User: What is the starting design, and how does it sit on its target?

Model: It is an antibody Fv against a DUF6922 domain-containing protein from Allomuricauda.

Target: MKKSHNIASSKAKNLKGYFPGPVFWDVDPSVLDVEKDKIFIIERVLSRNMGDPKYFELLERLYPISDIVRCAKRSEQIRGNSSIRAVAERYGIRPDHMKNYNPSFG

Starting design: VH: EVQLQQSGAELVKPGASVKLSCKASGYTFTDLYIYWVKQRPGQGPEWIGEIDLDDDTIKFNEKFKSKATLTVDKSSSTAYIQLSSLTSEDSAVYYCSSTPLDSKSLRGLFYWGQGTTLTVSS VL: DVVMTQTPKFLLVSAGDRVTITCKASQSVYRALAWYQQKPGQSPKLLIYYASNRYTGVPDRFTGSGYGTDFTFTISAVQAEDLAVYFCQQAYTAPLTFGGGTKLEIK

Folding the sequences together gives this model.
């Protein structure tokens, strides 16, 4: 069984224009390394998803679901209950397994 | 496919402690959630708590926080629940349950052990 | 804690009948609601997760629906082997609470 060739091709992949919005406003996306910067890329995309499933679809072309789930659960950078619920819904994570979930705000 | 094998039935006296085990196989142990559930006869199940084996975090139902202790031995892929200061109210079937970390659409308890019957009688 | 109120507590039906069981949550659990079957002397078995998704191998006669606080579980044509207790469970926030159960008996 082949692993996804998207991961292998992504080692050289330029992320400029890859995601629909300005996800990497504070860095040049063309210098990001999909393998070395995995945590940063996942955290940023999950923080800026705006409930748009295209962000999740594009992220899943780069990384296995298990990597995305681990990062979502461990991250202290993913904030806001609406963003957290969107991530939780997509990946089957309970919101209270994510670090910045606030059950008081719903 | 996760298989969960629980320890055998226990008959204990009030005031004692007991430790029940749940051995997981068929999946990478550290990629599992392990849950513990109490069920008294004729009643709905009660969730006792969970261990996230990826980061070792534990969550309890507050009702059970002083009653139950959840531990693991990763070298044997075994989870444990210890119940202290036993009373007749602790007589129940205790289940372990598990859900893999990477199950994308999961919001349930997917795999269940066979249960361990605990009887507390004087 | 989210309180799950399950009704009815008991159903006696004939084979082929349609069965409906409801659960109400004391606060929104969105779609994070599961249904379990427990046959006599057995462990619970997951039937429905995320309100409406059938777990692997679960027959089509078992369906679930709902969102927020109001959830419904249906068996479209009950079979003799469906004799069991059925439970809902919210899976949104700890503690993960269950309904009180519905005992289904077949005439």
């Amino acid at each position: 069984m082949k692993k996804s060739h998207n991961i292998a091709s992504s080692k050289a992949k330029n992320l400029k224009g890859y995601f629909p919005g300005p996800v990497f406003w504070d860095v040049d996306p063309s210098v990001l390394d999909v393998e070395k910067d995995k945590i940063f890329i996942i955290e940023r995309v999950l923080s800026r998803n705006m409930g748009d499933p295209k962000y999740f679809e594009l992220l899943e072309r780069l990384y296995p679901i298990s990597d995305i789930v681990r990062c979502a659960k461990r991250s202290e950078q993913i904030r806001g209950n609406s963003s957290i619920r969107a991530v939780a819904e997509r990946y089957g994570i309970r919101p209270d397994h994510m670090k910045n979930y606030n059950p008081s705000f719903g | 496919e996760v298989q969960l094998q629980q320890s055998g039935a226990e008959l204990v006296k009030p005031g004692a402690s007991v430790k029940l085990s749940c051995k997981a196989s068929g999946y990478t142990f550290t990629d599992l959630y392990i849950y513990w559930v109490k069920q008294r006869p004729g009643q709905g199940p009660e969730w006792i708590g969970e261990i996230d084996l990826d980061d070792d975090t534990i969550k309890f139902n507050e009702k059970f926080k002083s009653k139950a202790t959840l531990t693991v031995d990763k070298s044997s892929s075994t989870a444990y629940i210890q119940l202290s200061s036993l009373t007749s109210e602790d007589s129940a079937v205790y289940y372990c349950s598990s859900t893999p970390l990477d199950s994308k659409s999961l919001r349930g308890l997917f795999y269940w052990g066979q249960g361990t019957t605990l009887t507390v009688s004087s | 804690d989210v309180v799950m109120t399950q009704t009815p507590k008991f159903l006696l039906v004939s084979a082929g009948d349609r069965v409906t069981i409801t659960c109400k949550a004391s606060q929104s659990v969105y779609r994070a609601l599961a249904w379990y079957q427990q046959k006599p002397g057995q462990s619970p078995k997951l039937l429905i997760y995320y309100a409406s998704n059938r777990y692997t191998g679960v027959p089509d006669r078992f369906t679930g629906s709902g969102y927020g606080t109001d959830f419904t579980f249906t068996i479209s044509a009950v079979q003799a082997e469906d004799l069991a207790v059925y439970f809902c469970q919210q899976a949104y926030t700890a503690p993960l609470t269950f309904g009180g159960g519905t005992k289904l008996e077949i005439k």

Numbering runs sequentially along each chain. All structures and binding outcomes here are model predictions, and experiments might show otherwise.

Acidic residues in heavy CDR-H1 and CDR-H2 pair with target Arg70, Lys73, Arg74 and Arg94. CDR-H3 reaches from the helix carrying target Ser66 to the loop at Gly92, while the light chain meets target Arg85, Glu89, residues 94 to 96 and Tyr101.

User: What do heavy Glu50Asp and Ser103Phe do?

Model: Glu50 forms a salt bridge with target Arg94 and a hydrogen bond with His97, while Ser103 grazes target Tyr91. Predicted affinity falls, so the start remains the running best. The variant has no reliable pose. The shorter aspartate may not reach its partners, or phenylalanine may crowd the loop.

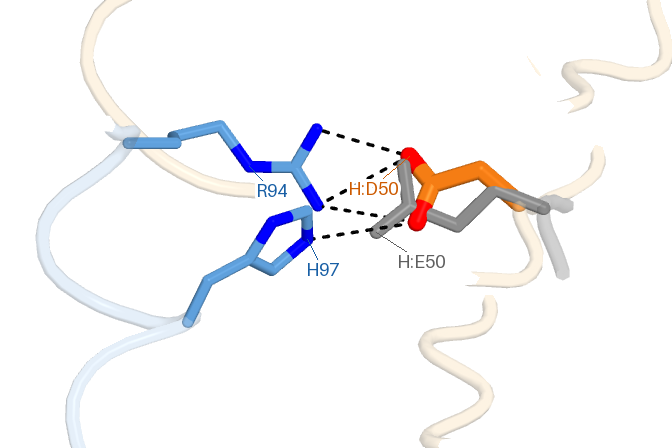
Heavy Glu50Asp beside target Arg94 and His97, with the old side chain gray, the new one orange and target residues blue. Dashes in these pictures mark polar contacts in a single prediction; the text follows the consensus of the predictions, so the two can differ.

User: And heavy Lys104Asn with Leu109Phe?

Model: Lys104 pairs with target Glu60, packs on Ile65 and bonds backbone to backbone with Gly92, but lies near the like-charged Arg90. Leu109 has no steady contact. Predicted binding is essentially unchanged, and neither mutation is kept. Asn104 rests on target Tyr91, and Phe109 stays clear. Losing a salt bridge may be offset by relieving repulsion.

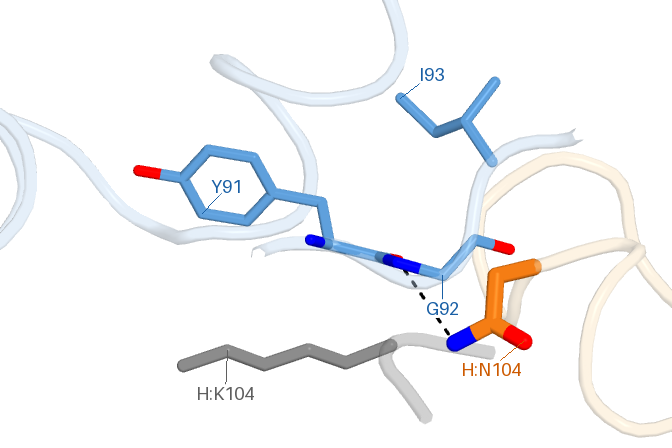
Heavy Lys104Asn near target Tyr91, Gly92 and Ile93.

User: What about light Tyr92Leu and Leu96Trp?

Model: Tyr92 packs on target Pro95 and hydrogen-bonds to Tyr101, and Leu96 lies against target Arg94. Predicted affinity falls sharply, so both mutations are dropped. No dependable pose emerges. Leucine lacks tyrosine's hydroxyl, and tryptophan may be too large beside Arg94.

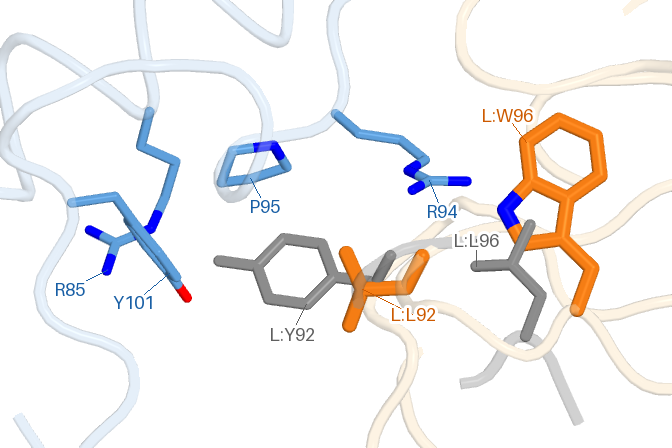
Light Tyr92Leu and Leu96Trp with target Arg85, Arg94, Pro95 and Tyr101.

User: How do heavy Asp54Tyr and Ser105Arg fare?

Model: Asp54 bridges target Arg70 and Arg74, whereas Ser105 only brushes target Gly92. Predicted binding is greatly reduced, and the start stands. The variant cannot be placed with confidence. Removing an acid and adding a base probably suits this positively charged surface poorly.

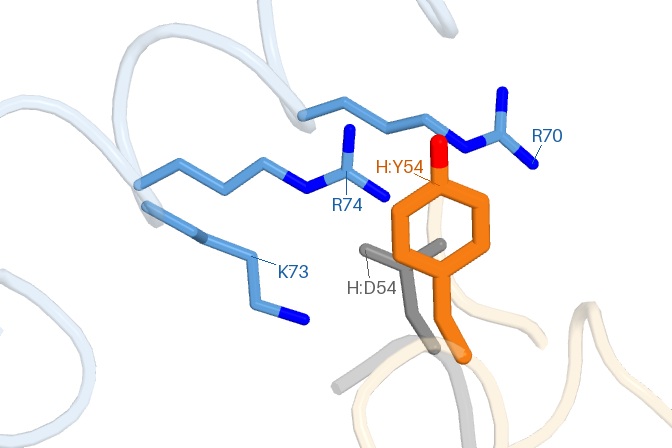
Heavy Asp54Tyr laid onto the earlier pose, by target Arg70, Lys73 and Arg74.

User: Suppose heavy Leu101Ile comes with Lys104Leu?

Model: Leu101 packs on target Val69, Arg70 and Lys73, and Lys104 has its salt bridge to target Glu60. Predicted affinity holds about level, and neither is adopted. Ile101 only skims target Val69 and Lys73, and Leu104 skims Tyr91. A new salt bridge from heavy Asp55 to target Lys99 may compensate for the looser packing.

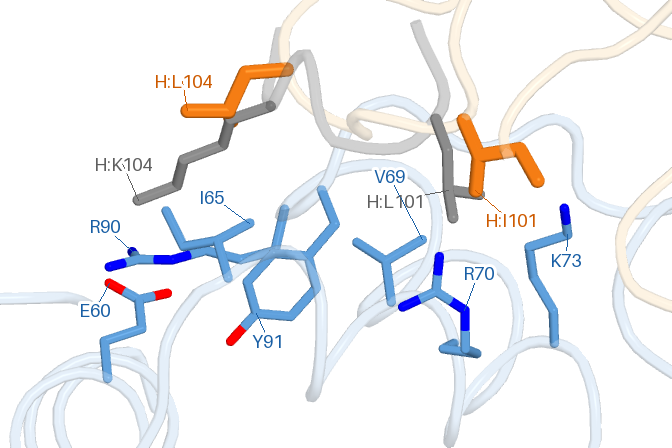
Heavy Leu101Ile and Lys104Leu among target residues including Val69, Lys73 and Tyr91.

User: What happens with heavy Asp52Arg and Leu106Ile?

Model: Asp52 pairs with target Lys73, and Leu106 lightly touches target Gly92. There is a steep fall in predicted affinity, so the pair is discarded. The pose is too uncertain to read, but arginine would face a positive lysine, making charge reversal the likelier cause.

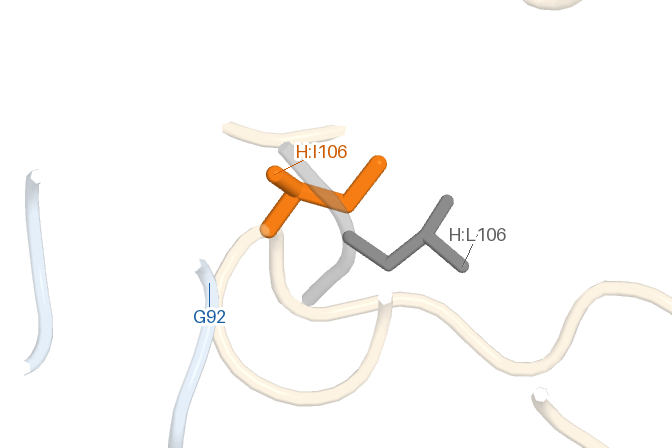
Heavy Leu106Ile laid onto the earlier pose, near target Gly92.

User: And heavy Lys104Ser with light Tyr92Met?

Model: Lys104 contacts target Glu60, Ile65 and Gly92, while Tyr92 meets target Pro95 and Tyr101. Predicted binding is much the same, leaving the start in place. Ser104 hydrogen-bonds to the backbone of target Gly92, and Met92 still packs on Pro95. The tyrosine's hydrogen bond thus looks dispensable, at least in this combination.

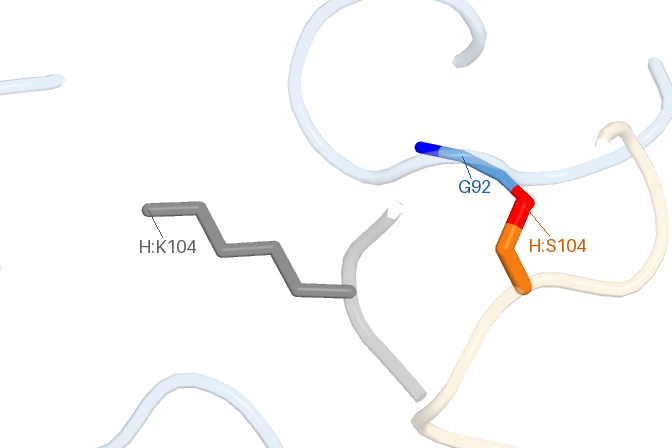
Heavy Lys104Ser beside target Gly92.

User: What comes of heavy Asp55Leu and Lys104Pro?

Model: Asp55 has no steady partner, and Lys104 sits between attraction to target Glu60 and repulsion from Arg90. Predicted affinity rises, and this becomes the running best. Leu55 packs on target Lys73 and Arg74, Pro104 rests on Gly92, and heavy Asp54 gains a salt bridge to target Lys73. Leucine plausibly covers the greasy stems of those basic side chains while proline stiffens CDR-H3, though their shares cannot be separated.

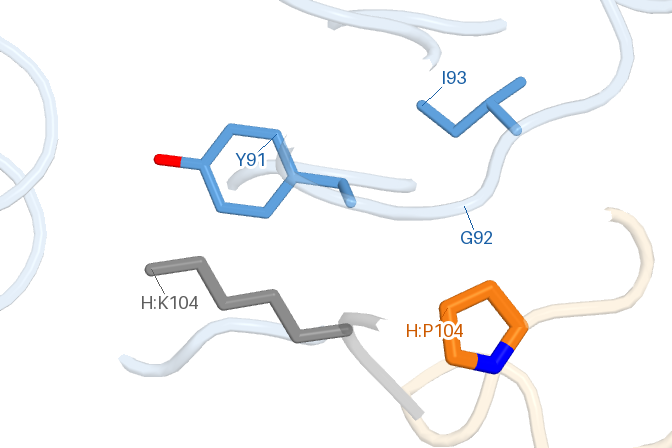
Heavy Lys104Pro near target Tyr91, Gly92 and Ile93.

User: From there, what do heavy Tyr33Ile and Ser105Tyr do?

Model: Tyr33 hydrogen-bonds to target Lys73 and packs on His97, and Ser105 now shares a backbone hydrogen bond with target Gly92. Predicted binding is reduced, so neither carries forward. Ile33 just reaches target His97 and Tyr105 just reaches Gly92. The missing hydrogen bonds may account for the decline.

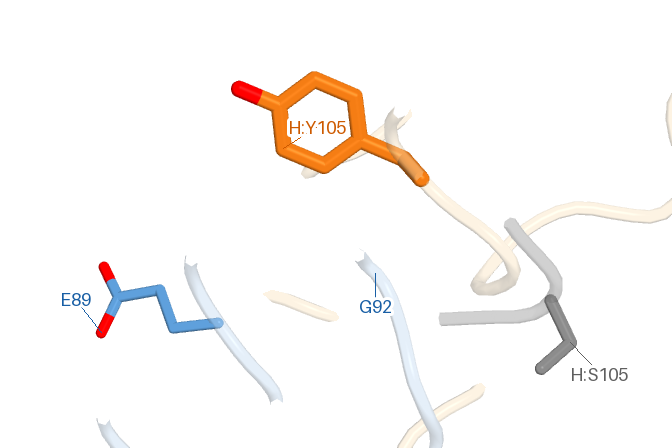
Heavy Ser105Tyr near target Glu89 and Gly92.

User: What about heavy Leu55Asp with Pro104Asn?

Model: Leu55 covers target Lys73 and Arg74, and Pro104 lies on target Gly92. Predicted affinity falls, so leucine and proline stay. Asp55 pairs with target Lys99, Asn104 grazes Tyr91, and heavy Asp54 loses its bridge to target Lys73. The new salt bridge apparently cannot replace what is lost.

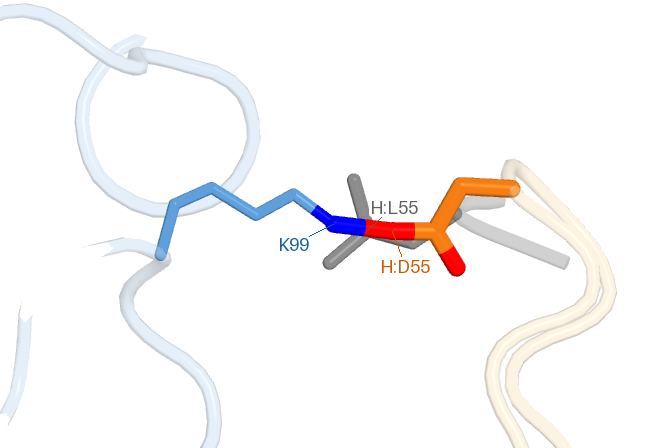
Heavy Leu55Asp beside target Lys99.

User: And heavy Asp52Glu with light Tyr50Ile?

Model: Asp52 pairs with target Lys73, while Tyr50 now only brushes target Glu89. The step reduces predicted binding and is set aside. Glu52 keeps the salt bridge and Ile50 makes no steady contact, but heavy Asp31 and Asp54 lose bridges to target Arg70 and Lys73, respectively. The longer acid may displace its neighbors.

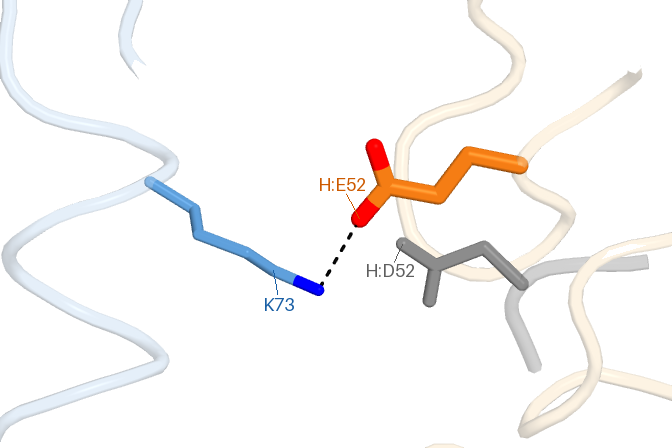
Heavy Asp52Glu beside target Lys73.

User: How do heavy Tyr35Pro and Ser105Ala compare?

Model: Tyr35 grazes target Arg94, and Ser105 bonds to the backbone of target Gly92. Predicted binding is about unchanged, as is the running best. Pro35 has no steady contact and Ala105 only skims Gly92, while heavy Lys59 gains a bridge to target Asp96. A small residue at 105 seems tolerable even without the backbone bond.

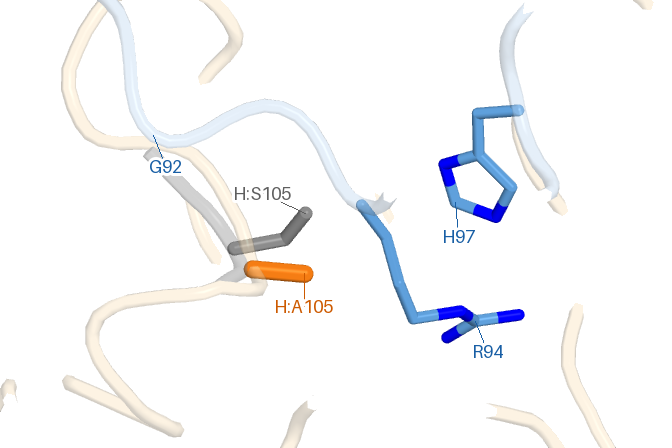
Heavy Ser105Ala with target Gly92, Arg94 and His97.

User: What if heavy Leu55Arg accompanies light Tyr50Arg?

Model: Leu55 packs on target Lys73 and Arg74, and Tyr50 lightly touches target Glu89. Predicted affinity falls, and both are left behind. Arg55 bonds to the backbone of target Lys73 and Arg50 to that of Glu89, but heavy Tyr33, Asp52 and Asp54 all lose their bonds to Lys73. Added positive charge probably unsettles that network.

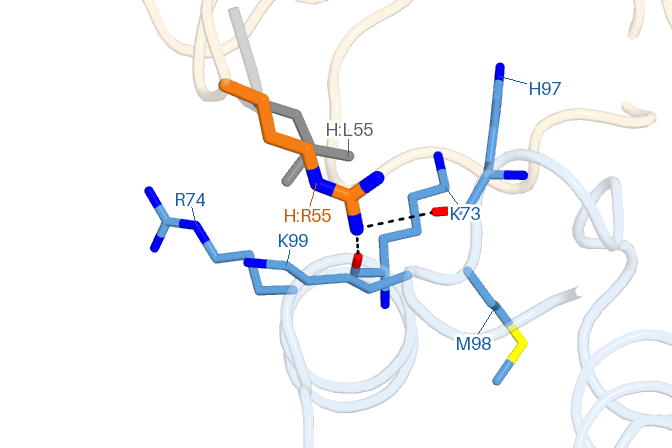
Heavy Leu55Arg near target Lys73, Arg74 and Lys99.

User: And heavy Ser105Tyr with Leu106Tyr?

Model: Both original residues make backbone hydrogen bonds to target Gly92, and Leu106 also packs on Gly92 and Arg94. Predicted binding is reduced, so serine and leucine remain. Both tyrosines make only glancing contacts, suggesting that bulky rings keep the two backbones apart.

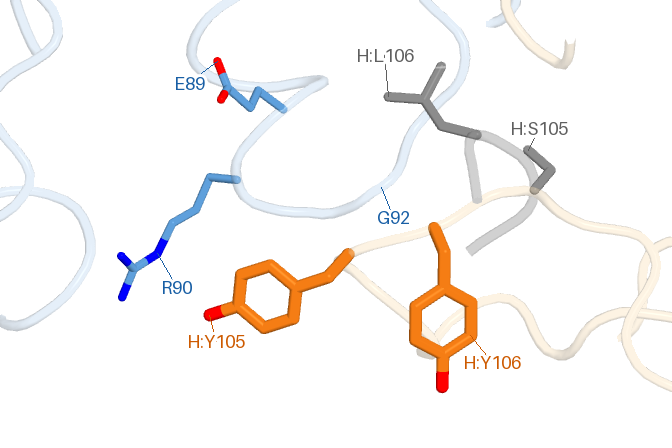
Heavy Ser105Tyr and Leu106Tyr near target Glu89, Arg90 and Gly92.

User: What do heavy Tyr33Asp and Phe110Gln do?

Model: Tyr33 contacts target Lys73 and His97, while Phe110 has no steady partner. Predicted binding is improved, making this the running best. Asp33 only grazes target His97 and Gln110 stays clear, so their contacts do not explain the gain. Elsewhere, heavy Lys59 pairs with target Asp96 and heavy Pro104 packs on target Ile93. Extra negative charge near a basic surface may help, but neither mutation is tested alone.

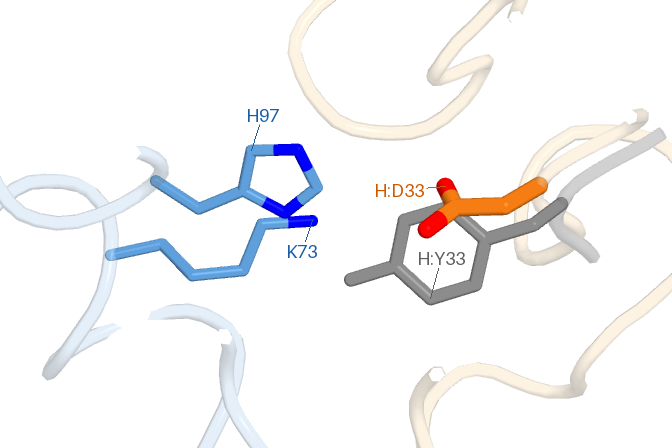
Heavy Tyr33Asp near target Lys73 and His97.

User: What about heavy Leu101Phe with light Leu96Lys?

Model: Leu101 packs on target Ser66, Val69 and Arg70, and Leu96 on target Arg94. Predicted affinity falls a long way, and neither is kept. No trustworthy pose is found. Lysine could repel Arg94, and phenylalanine could overfill the space against the helix.

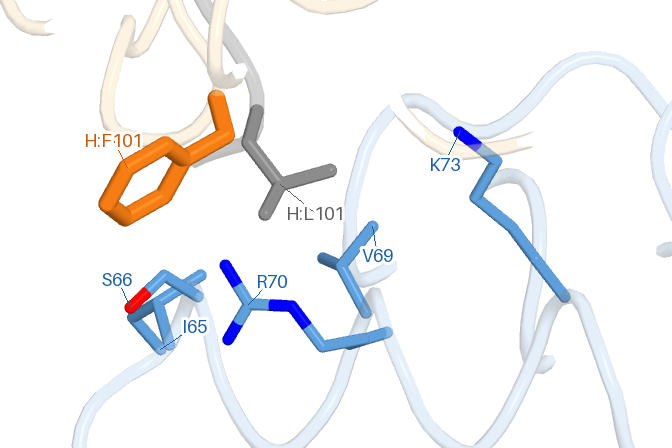
Heavy Leu101Phe laid onto the earlier pose, by target Ser66, Val69 and Arg70.

User: And heavy Leu106Tyr with light Ala91Asp?

Model: Leu106 now packs on target Ala88, Gly92, Ile93 and Arg94 and keeps its backbone bond, while Ala91 brushes target Arg94. Predicted binding is reduced, so the running best holds. Tyr106 merely skims Gly92, Asp91 forms no salt bridge with Arg94, and heavy Lys59 loses target Asp96. Losing leucine's snug fit is a likely contributor.

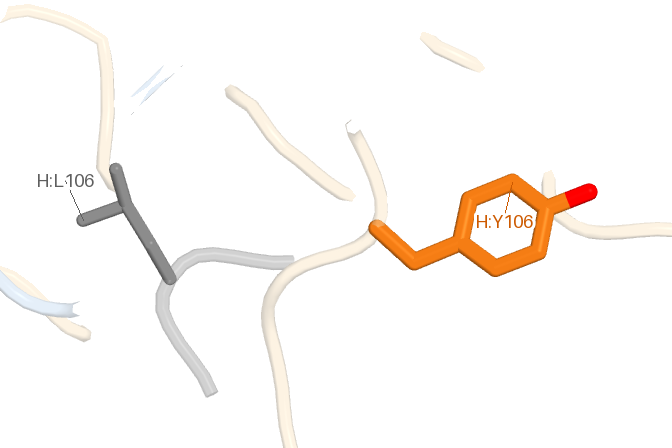
Heavy Leu106Tyr, with no target residue near enough to be drawn.

User: Which design comes out best overall?

Model: The one carrying heavy Tyr33Asp, Asp55Leu, Lys104Pro and Phe110Gln. Its predicted binding is greatly improved over the start, and its modelled interface is moderately confident.

Final design: VH: EVQLQQSGAELVKPGASVKLSCKASGYTFTDLDIYWVKQRPGQGPEWIGEIDLDLDTIKFNEKFKSKATLTVDKSSSTAYIQLSSLTSEDSAVYYCSSTPLDSPSLRGLQYWGQGTTLTVSS VL: DVVMTQTPKFLLVSAGDRVTITCKASQSVYRALAWYQQKPGQSPKLLIYYASNRYTGVPDRFTGSGYGTDFTFTISAVQAEDLAVYFCQQAYTAPLTFGGGTKLEIK

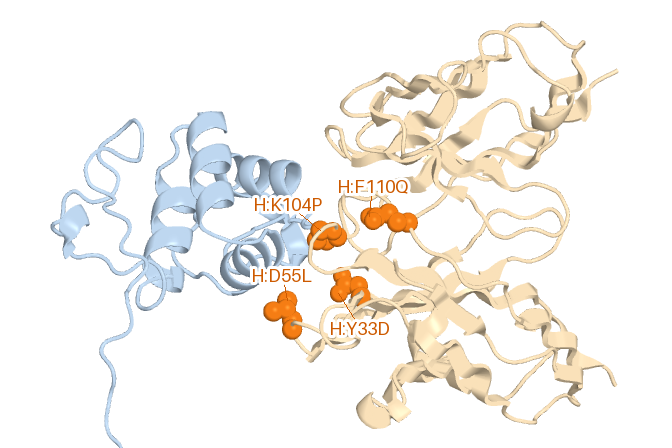
The whole final complex, with the target pale blue, the binder pale orange and the changed side chains as orange spheres.

User: What does this target want from a binder?

Model: The predictions favor acids facing its basic residues: aspartates at heavy 31, 52 and 54 for target Arg70, Lys73 and Arg74, and glutamate at heavy 50 for target Arg94. They also favor aliphatic packing, with leucines at heavy 55, 101 and 106 and light 96. Along target Gly92 and Ile93, proline at heavy 104 and a small residue at 105 suit the close approach. Light Tyr30 and Tyr50 meet target Arg85 and Glu89, and light 92 covers target Pro95 with tyrosine or possibly methionine.

Since mutations come in pairs, individual effects remain inferences. The patterns to avoid are new positive charge near target Lys73 or Arg94, changing the length of the acids at heavy 50 and 52, and bulky rings at heavy 101, 105 and 106 or light 96.